Student: The target is the translation elongation factor EFTu/EF1A C-terminal domain-containing protein from Paenibacillus: MLKLVAEVNFLPENEGGMTKDIFSGLMVSFNVNGELIMCKISLGEEDDKRVISKGEKHIVHIELPYGEVFKDLIVPNYVFNLNGGGRIIGKGIVLDI

The starting binder is a nanobody, numbered sequentially along its chain: ELQLVESGGGLVQAGGSLTVSCAASGFTLSDYLMHWSRQAPGKERELVATINRRGILYYADTVKGRFTISRDNAKNTLYLQMNSLKPEDTAMYYCARYDTSYGGRDYWGQGTQVTVSG

Structure prediction before any mutation:
Amino acid sequence: MLKLVAEVNFLPENEGGMTKDIFSGLMVSFNVNGELIMCKISLGEEDDKRVISKGEKHIVHIELPYGEVFKDLIVPNYVFNLNGGGRIIGKGIVLDI
Amino acid sequence: ELQLVESGGGLVQAGGSLTVSCAASGFTLSDYLMHWSRQAPGKERELVATINRRGILYYADTVKGRFTISRDNAKNTLYLQMNSLKPEDTAMYYCARYDTSYGGRDYWGQGTQVTVSG
Repeated sequence: MLKLVAEVNFLPENEGGMTKDIFSGLMVSFNVNGELIMCKISLGEEDDKRVISKGEKHIVHIELPYGEVFKDLIVPNYVFNLNGGGRIIGKGIVLDI
Repeated sequence: ELQLVESGGGLVQAGGSLTVSCAASGFTLSDYLMHWSRQAPGKERELVATINRRGILYYADTVKGRFTISRDNAKNTLYLQMNSLKPEDTAMYYCARYDTSYGGRDYWGQGTQVTVSG
């Protein structure tokens, strides 16, 4: 389990982003050097169901159950894509681990 | 008990410089991810700069090369040095602590107004 803090921006629907609302606790793919690994993105509260607005930047908590394998790549200032259904749905940068 | 108190805001001409400060009490700044954010009238609050626990810095593209975040651990104070100011930099500037204990909720100061004329 790797836990980190990042700034993320989910793409608007008209730029290829998700059609449904994005809620805290969303499970998507984190792209690390071409490998897609599971991550959970949250605004932080357990059972938090707040909407994460698309097209806006948010500071979020990210949990990666299998992220420790990539701990040498996933460092502060690492730029990454978030994927859903095989397409890019968001972008981010790691702020702290 | 926890406090973040911003100061140093004011009116400055375009092209000028200004430093804003954030005095922290009730916690040690270097133990947390700290950031400056700003909110202009009618706009959403946006992240300006961060400094993490290891001293690694991040800047928004809109301020990169013009602004410098720093901290003085002896004074427990966070700084934002702003150079080459533009009217677009006019905003309320907030110091914040990212609190991983609350799952990512920030703890905010009251803000200090920066107004860039010209």

Where do they meet?

Tutor: Mostly on the target's strands, where hydrophobic V5, I59 and L95 lie among polar residues such as H61. Binder R53 in CDR2 forms a salt bridge with target D96, and R105 in CDR3 forms one with target E45. All structures and binding effects here are predictions, not measurements.

Student: What do the binder replacements Y98H+D106S do in the first trial?

Tutor: The predicted effect is positive. In CDR3, histidine keeps tyrosine's packing against target V5 and I59 and adds a hydrogen bond to target H61. Position 106 has no lasting contact either way, though neither replacement is tested alone. This becomes the parent sequence, the best so far, on which the next trial builds.

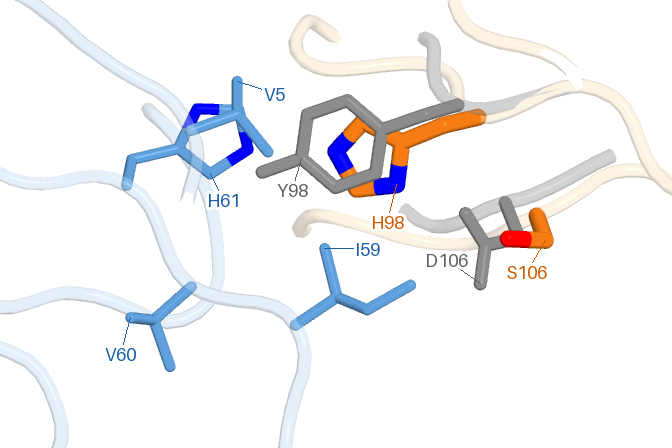
Y98H+D106S near target V5, I59 and H61, with old side chains gray, new ones orange and target residues blue. Here and below, any dashes link polar atoms that lie close in one sampled model; a bond that most other predictions lack is treated as absent in the text.

Student: What about H98E+G104L?

Tutor: It scores below the parent sequence and is dropped. Glutamate still bonds to target H61 but loses I59. Leucine reaches target K3, H61 and E63, where glycine only grazed the surface. The binder shifts, gaining some bonds but losing that between its L57 and target N77, so new contacts need not mean a better fit.

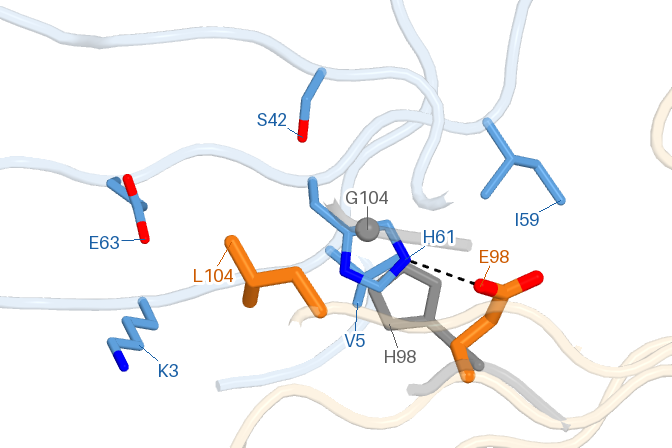
H98E+G104L near target K3, V5, I59, H61 and E63, with the old binder laid onto the new pose.

Student: And T100S+G104N?

Tutor: That pair is predicted to bind more weakly. Threonine brushed target V5 and H61, whereas serine hydrogen-bonds to target E45. Asparagine finds no steady partner, and losing glycine's flexibility may outweigh the new bonds.

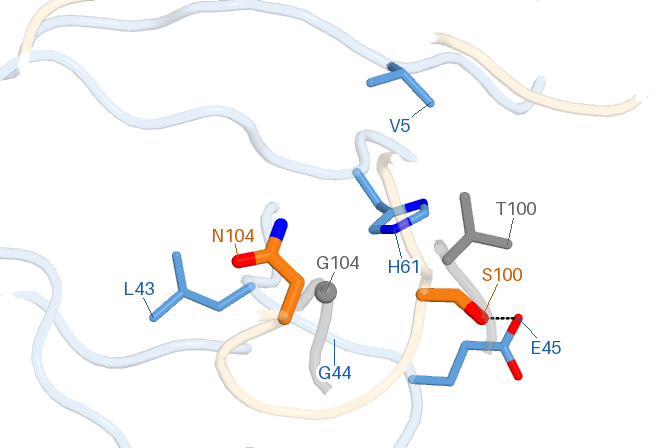
T100S+G104N near target V5, G44, E45 and H61.

Student: How does I56L+T100D fare?

Tutor: It scores far below the parent sequence, with no reliable binding arrangement. I56 in CDR2 rested against target P76. Reshaping that contact, or putting an acid near target E45, could be responsible.

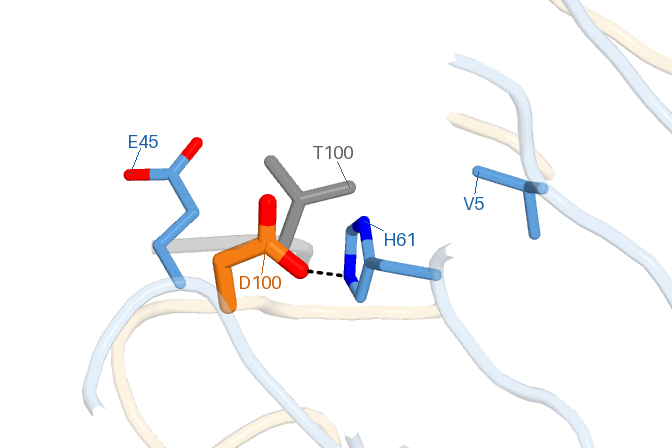
T100D near target V5, E45 and H61.

Student: What happens with L33A+S101G?

Tutor: It is predicted to bind more tightly, and both replacements are kept. In CDR1, alanine gives up leucine's contacts with target V5 and L95 but retains D96. Binder H35 and L47 now meet target L95, while T50 and N52 let go of it. G101 makes a backbone hydrogen bond with target L4, where serine had no steady contact. Smaller residues may let the binder settle closer.

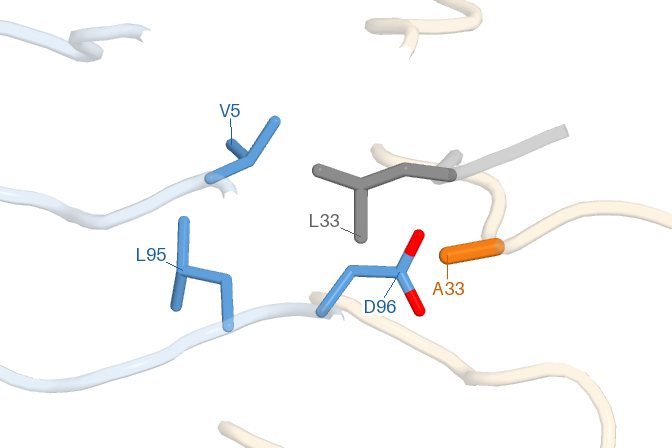
L33A near target V5, L95 and D96.

Student: And Y102N+R105L?

Tutor: The predicted effect is strongly negative, and the binder cannot be placed with confidence. Y102 lay against target G25, K40, I41, S42 and E63, while R105 paired with target E45. Losing either the broad ring or the positive charge could be costly.

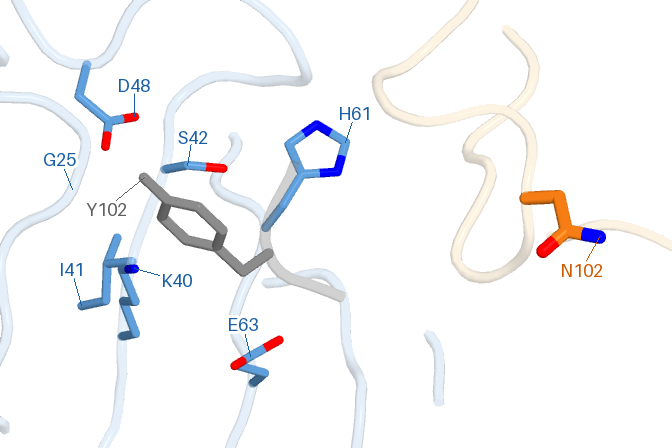
Y102N near target K40, I41, S42 and E63, laid onto the earlier design's pose.

Student: What does G103H do?

Tutor: It scores above the parent sequence and is carried forward. Histidine itself holds no steady contact. The backbone bond to target S42 passes from binder position 103 to Y102, and G104 trades its backbone bond with target E45 for one with H61. The benefit therefore seems to come through loop shape.

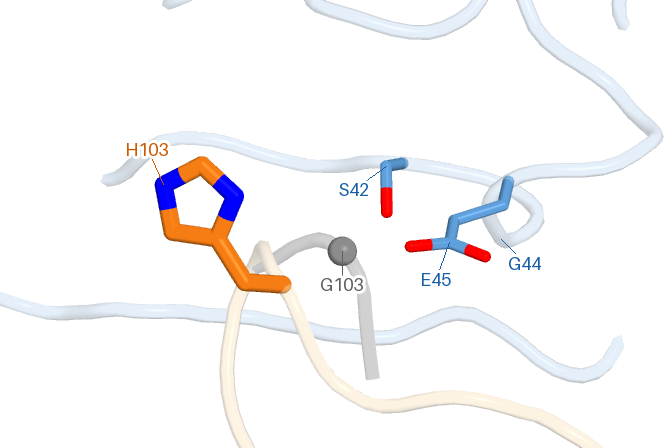
G103H near target S42, G44 and E45.

Student: How about H35F+D99A?

Tutor: Predicted binding is much weaker, with no dependable pose. H35 touched target L95, and the backbone of D99 bonded to target H61. Phenylalanine might crowd the interface, or aspartate might be needed to shape CDR3.

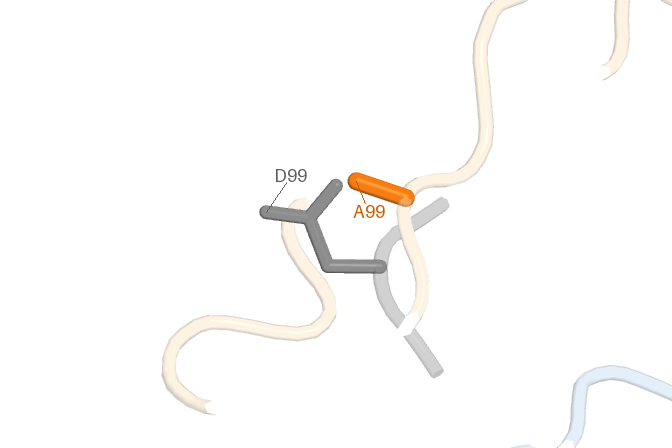
D99A, with no target residue close enough to be drawn.

Student: And the trial of L57S+H98A?

Tutor: It scores far below the parent sequence, and its placement is uncertain. Alanine removes the ring that covered target V5 and I59, plausibly leaving a gap. L57 bonded to target N77 through its backbone, which serine could also do, but either replacement may contribute.

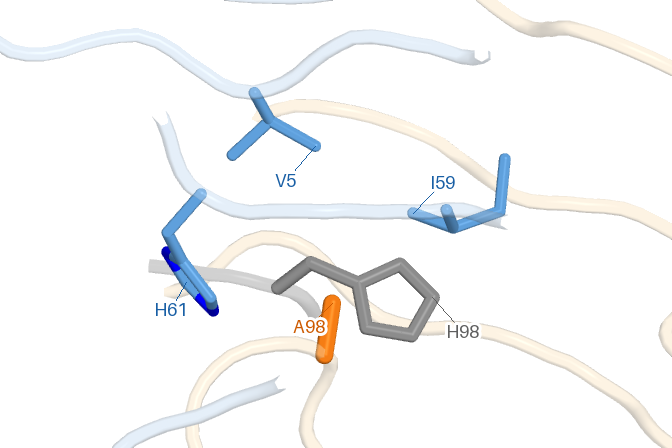
H98A near target V5, I59 and H61.

Student: What comes of G101R?

Tutor: A large negative effect is predicted, and no convincing complex forms. Glycine's backbone bonded to that of target L4. Arginine probably obstructs this close approach, and it brings positive charge near target K3.

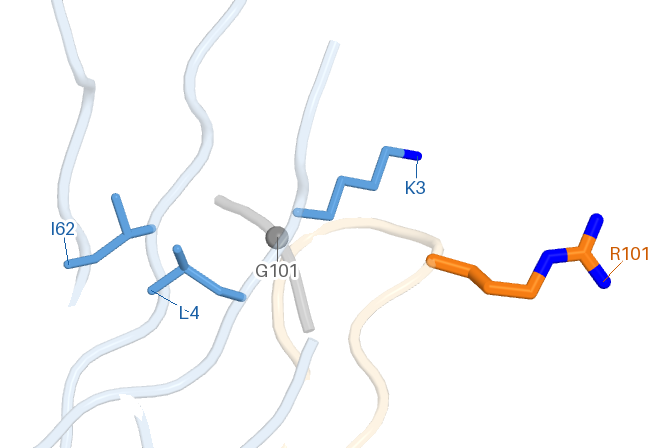
G101R near target K3, L4 and I62, laid onto the earlier design's pose.

Student: What about T50R+G101S?

Tutor: The pair is predicted to bind far more weakly, without a trustworthy pose. T50 in CDR2 only skimmed target L95, a hydrophobic neighbor unlikely to suit a long, charged side chain. Serine may also disturb the bond to target L4.

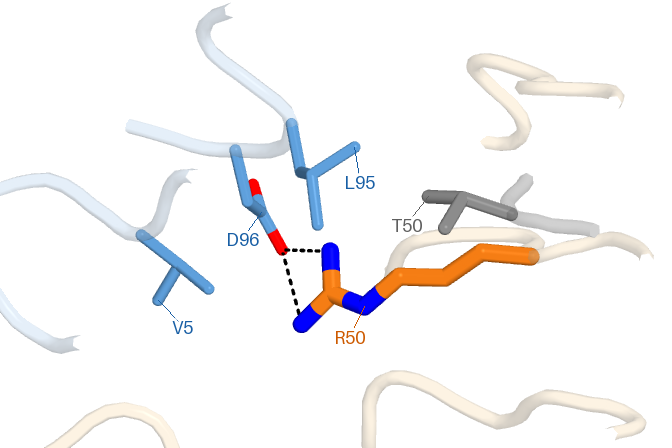
T50R near target V5, L95 and D96.

Student: And Y102T?

Tutor: It scores far below the parent sequence. Tyrosine's broad packing around target K40, I41 and S42 gives way to a glancing touch on K3. Binder G101 and S106 also lose their bonds to target L4 and H61, respectively. This suggests that the ring anchors the surrounding loop.

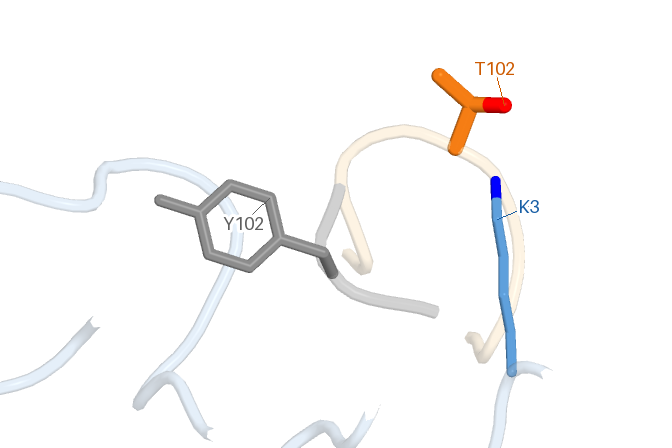
Y102T near target K3, with the old binder laid onto the new pose.

Student: How does D99H do?

Tutor: The predicted effect is strongly negative, leaving the pose unresolved. D99 met target H61 through its backbone, so the contacts do not explain why this side chain matters. It may support the loop's conformation.

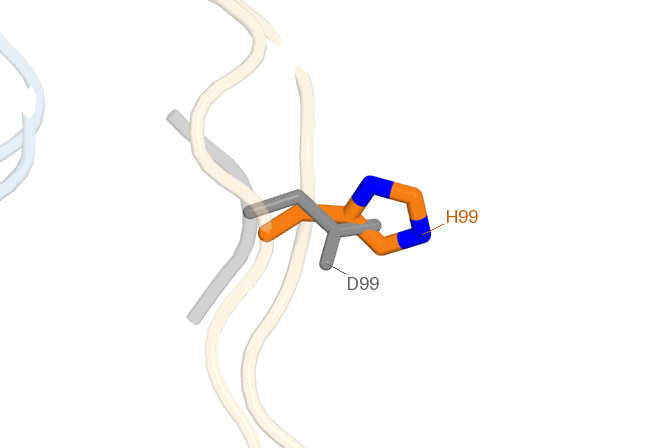
D99H, with no target residue near enough to be shown.

Student: What about G104S+R105H?

Tutor: Binding is expected to be much weaker, and no reliable arrangement emerges. Histidine, shorter and mostly neutral, is a poor substitute in arginine's salt bridge with target E45. Serine may also restrict the backbone that bonded to target H61.

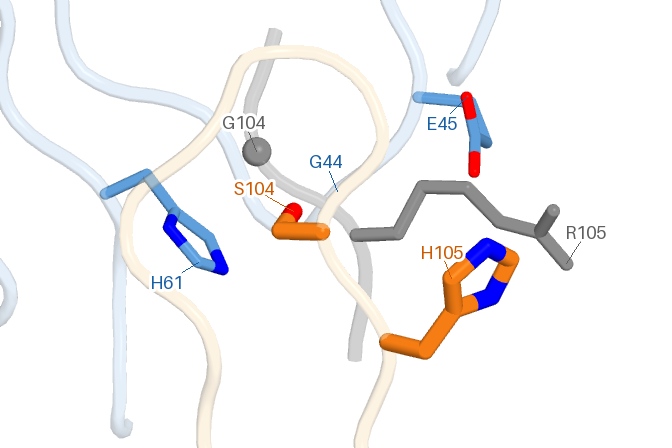
G104S+R105H near target G44, E45 and H61.

Student: And I56N+G104Y?

Tutor: This trial scores far below the parent sequence, with the binder's position in doubt. Asparagine puts a polar group where isoleucine met target P76, while tyrosine adds bulk beside target H61. Their effects cannot be separated.

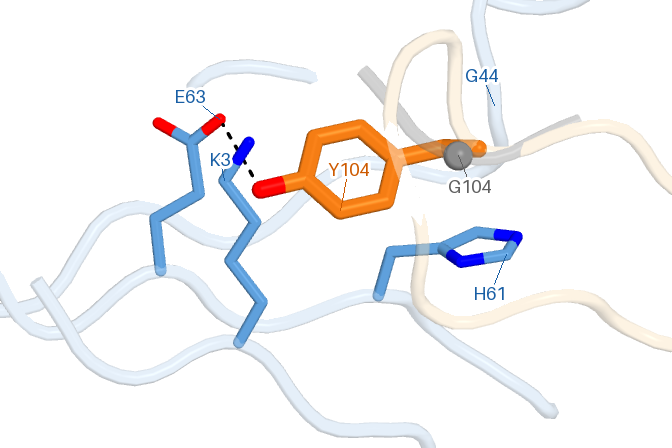
G104Y near target K3, G44, H61 and E63.

Student: What does G104R do?

Tutor: It is predicted to bind far more weakly. Arginine keeps the backbone bond to target H61, lies against that residue, bonds to target S42 and pairs with E63. However, binder T100, G101 and Y102 lose their respective contacts with target K3, L4 and G25. Accommodating a side chain here apparently displaces the rest of the loop.

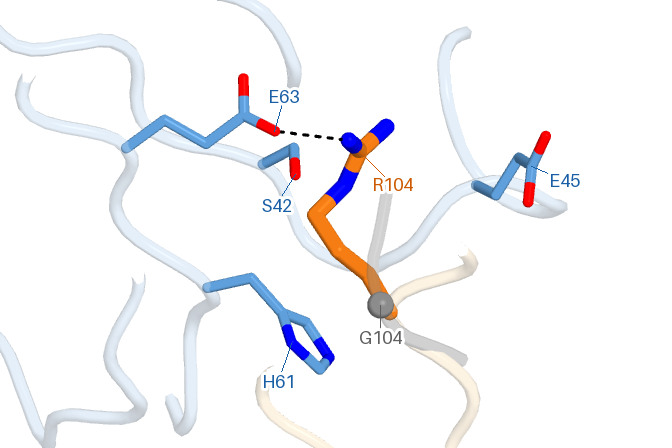
G104R near target S42, E45, H61 and E63.

Student: How about A33T+G101H?

Tutor: The predicted effect is negative and large, with no credible pose. Both replacements add bulk, one where alanine touched target D96 and the other where glycine bonded to target L4. Crowding at either is plausible.

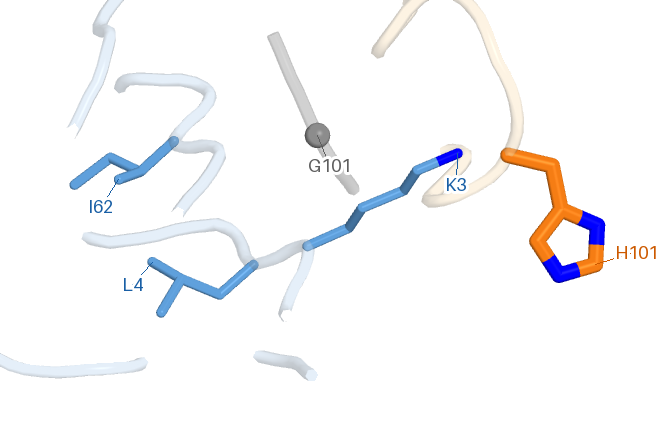
G101H near target K3, L4 and I62, laid onto the earlier design's pose.

Student: And T50L?

Tutor: It scores far below the parent sequence. Leucine makes fuller contact with target L95, and binder N52 regains its bond there. But binder H35 moves from target L95 to I59, L57 loses target N77, T100 loses target D96, and binder R45 approaches the like-charged target R50. The rearrangement seems to cost more than the local packing gains.

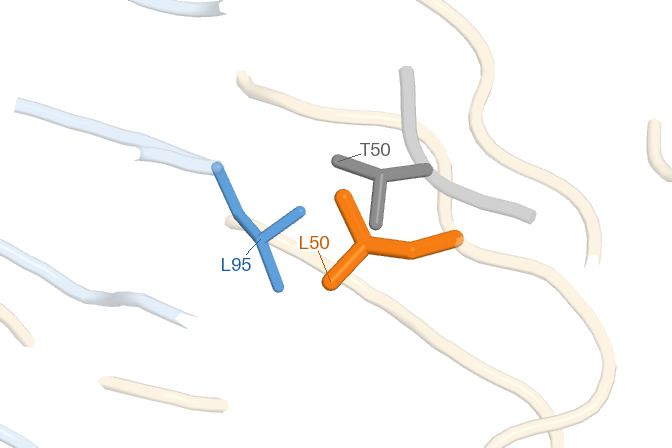
T50L near target L95.

Student: What happens with G101S alone?

Tutor: It is predicted to bind much more weakly, with no secure placement. Even a small side chain seems to hinder the backbone pairing with target L4. Earlier designs accommodated serine without that bond, so the need for glycine probably depends on the other replacements now present.

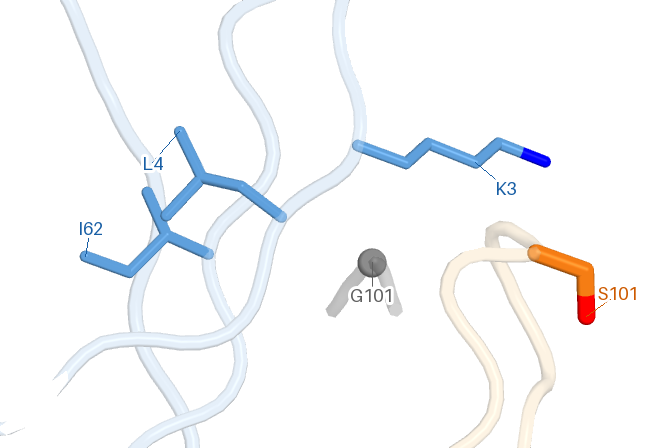
G101S near target K3, L4 and I62, laid onto the earlier design's pose.

Student: Which design is best overall?

Tutor: The one carrying L33A+Y98H+S101G+G103H+D106S, which scores far above the start and has a confidently predicted interface: ELQLVESGGGLVQAGGSLTVSCAASGFTLSDYAMHWSRQAPGKERELVATINRRGILYYADTVKGRFTISRDNAKNTLYLQMNSLKPEDTAMYYCARHDTGYHGRSYWGQGTQVTVSG

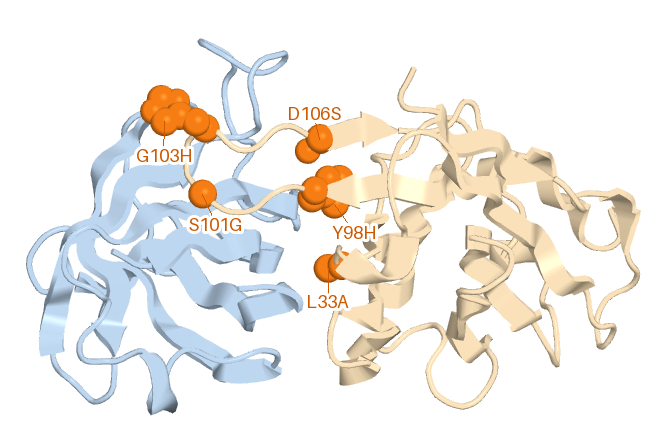
The final complex, with the target pale blue, the binder pale orange and side chains that differ from the start as orange spheres.

Student: What does this target want from a binder?

Tutor: The predictions favor a CDR3 whose backbone lies close to the target's strands. That means glycine at 101 beside target L4, glycine at 104 beside target H61, and tyrosine's broad ring at 102. H98 covers target V5 and I59, T100 fits between the target's chain ends, and S106 bonds to target H61. D99 and H103 appear to help indirectly.

Outside that loop, the favored design has small residues at 33 and 50, with H35, L47 and Y58 around target L95, hydrophobic I56 against target P76, and the L57 backbone bonded to target N77. Positive R53 and R105 meet target D96 and E45, although these pairings, like several others, are not tested in isolation.

The predictions disfavor side chains at 101 or 104, bulk at 50, shrinking Y102 and replacing D99. They also caution against gaining a local contact at the expense of backbone hydrogen bonds elsewhere.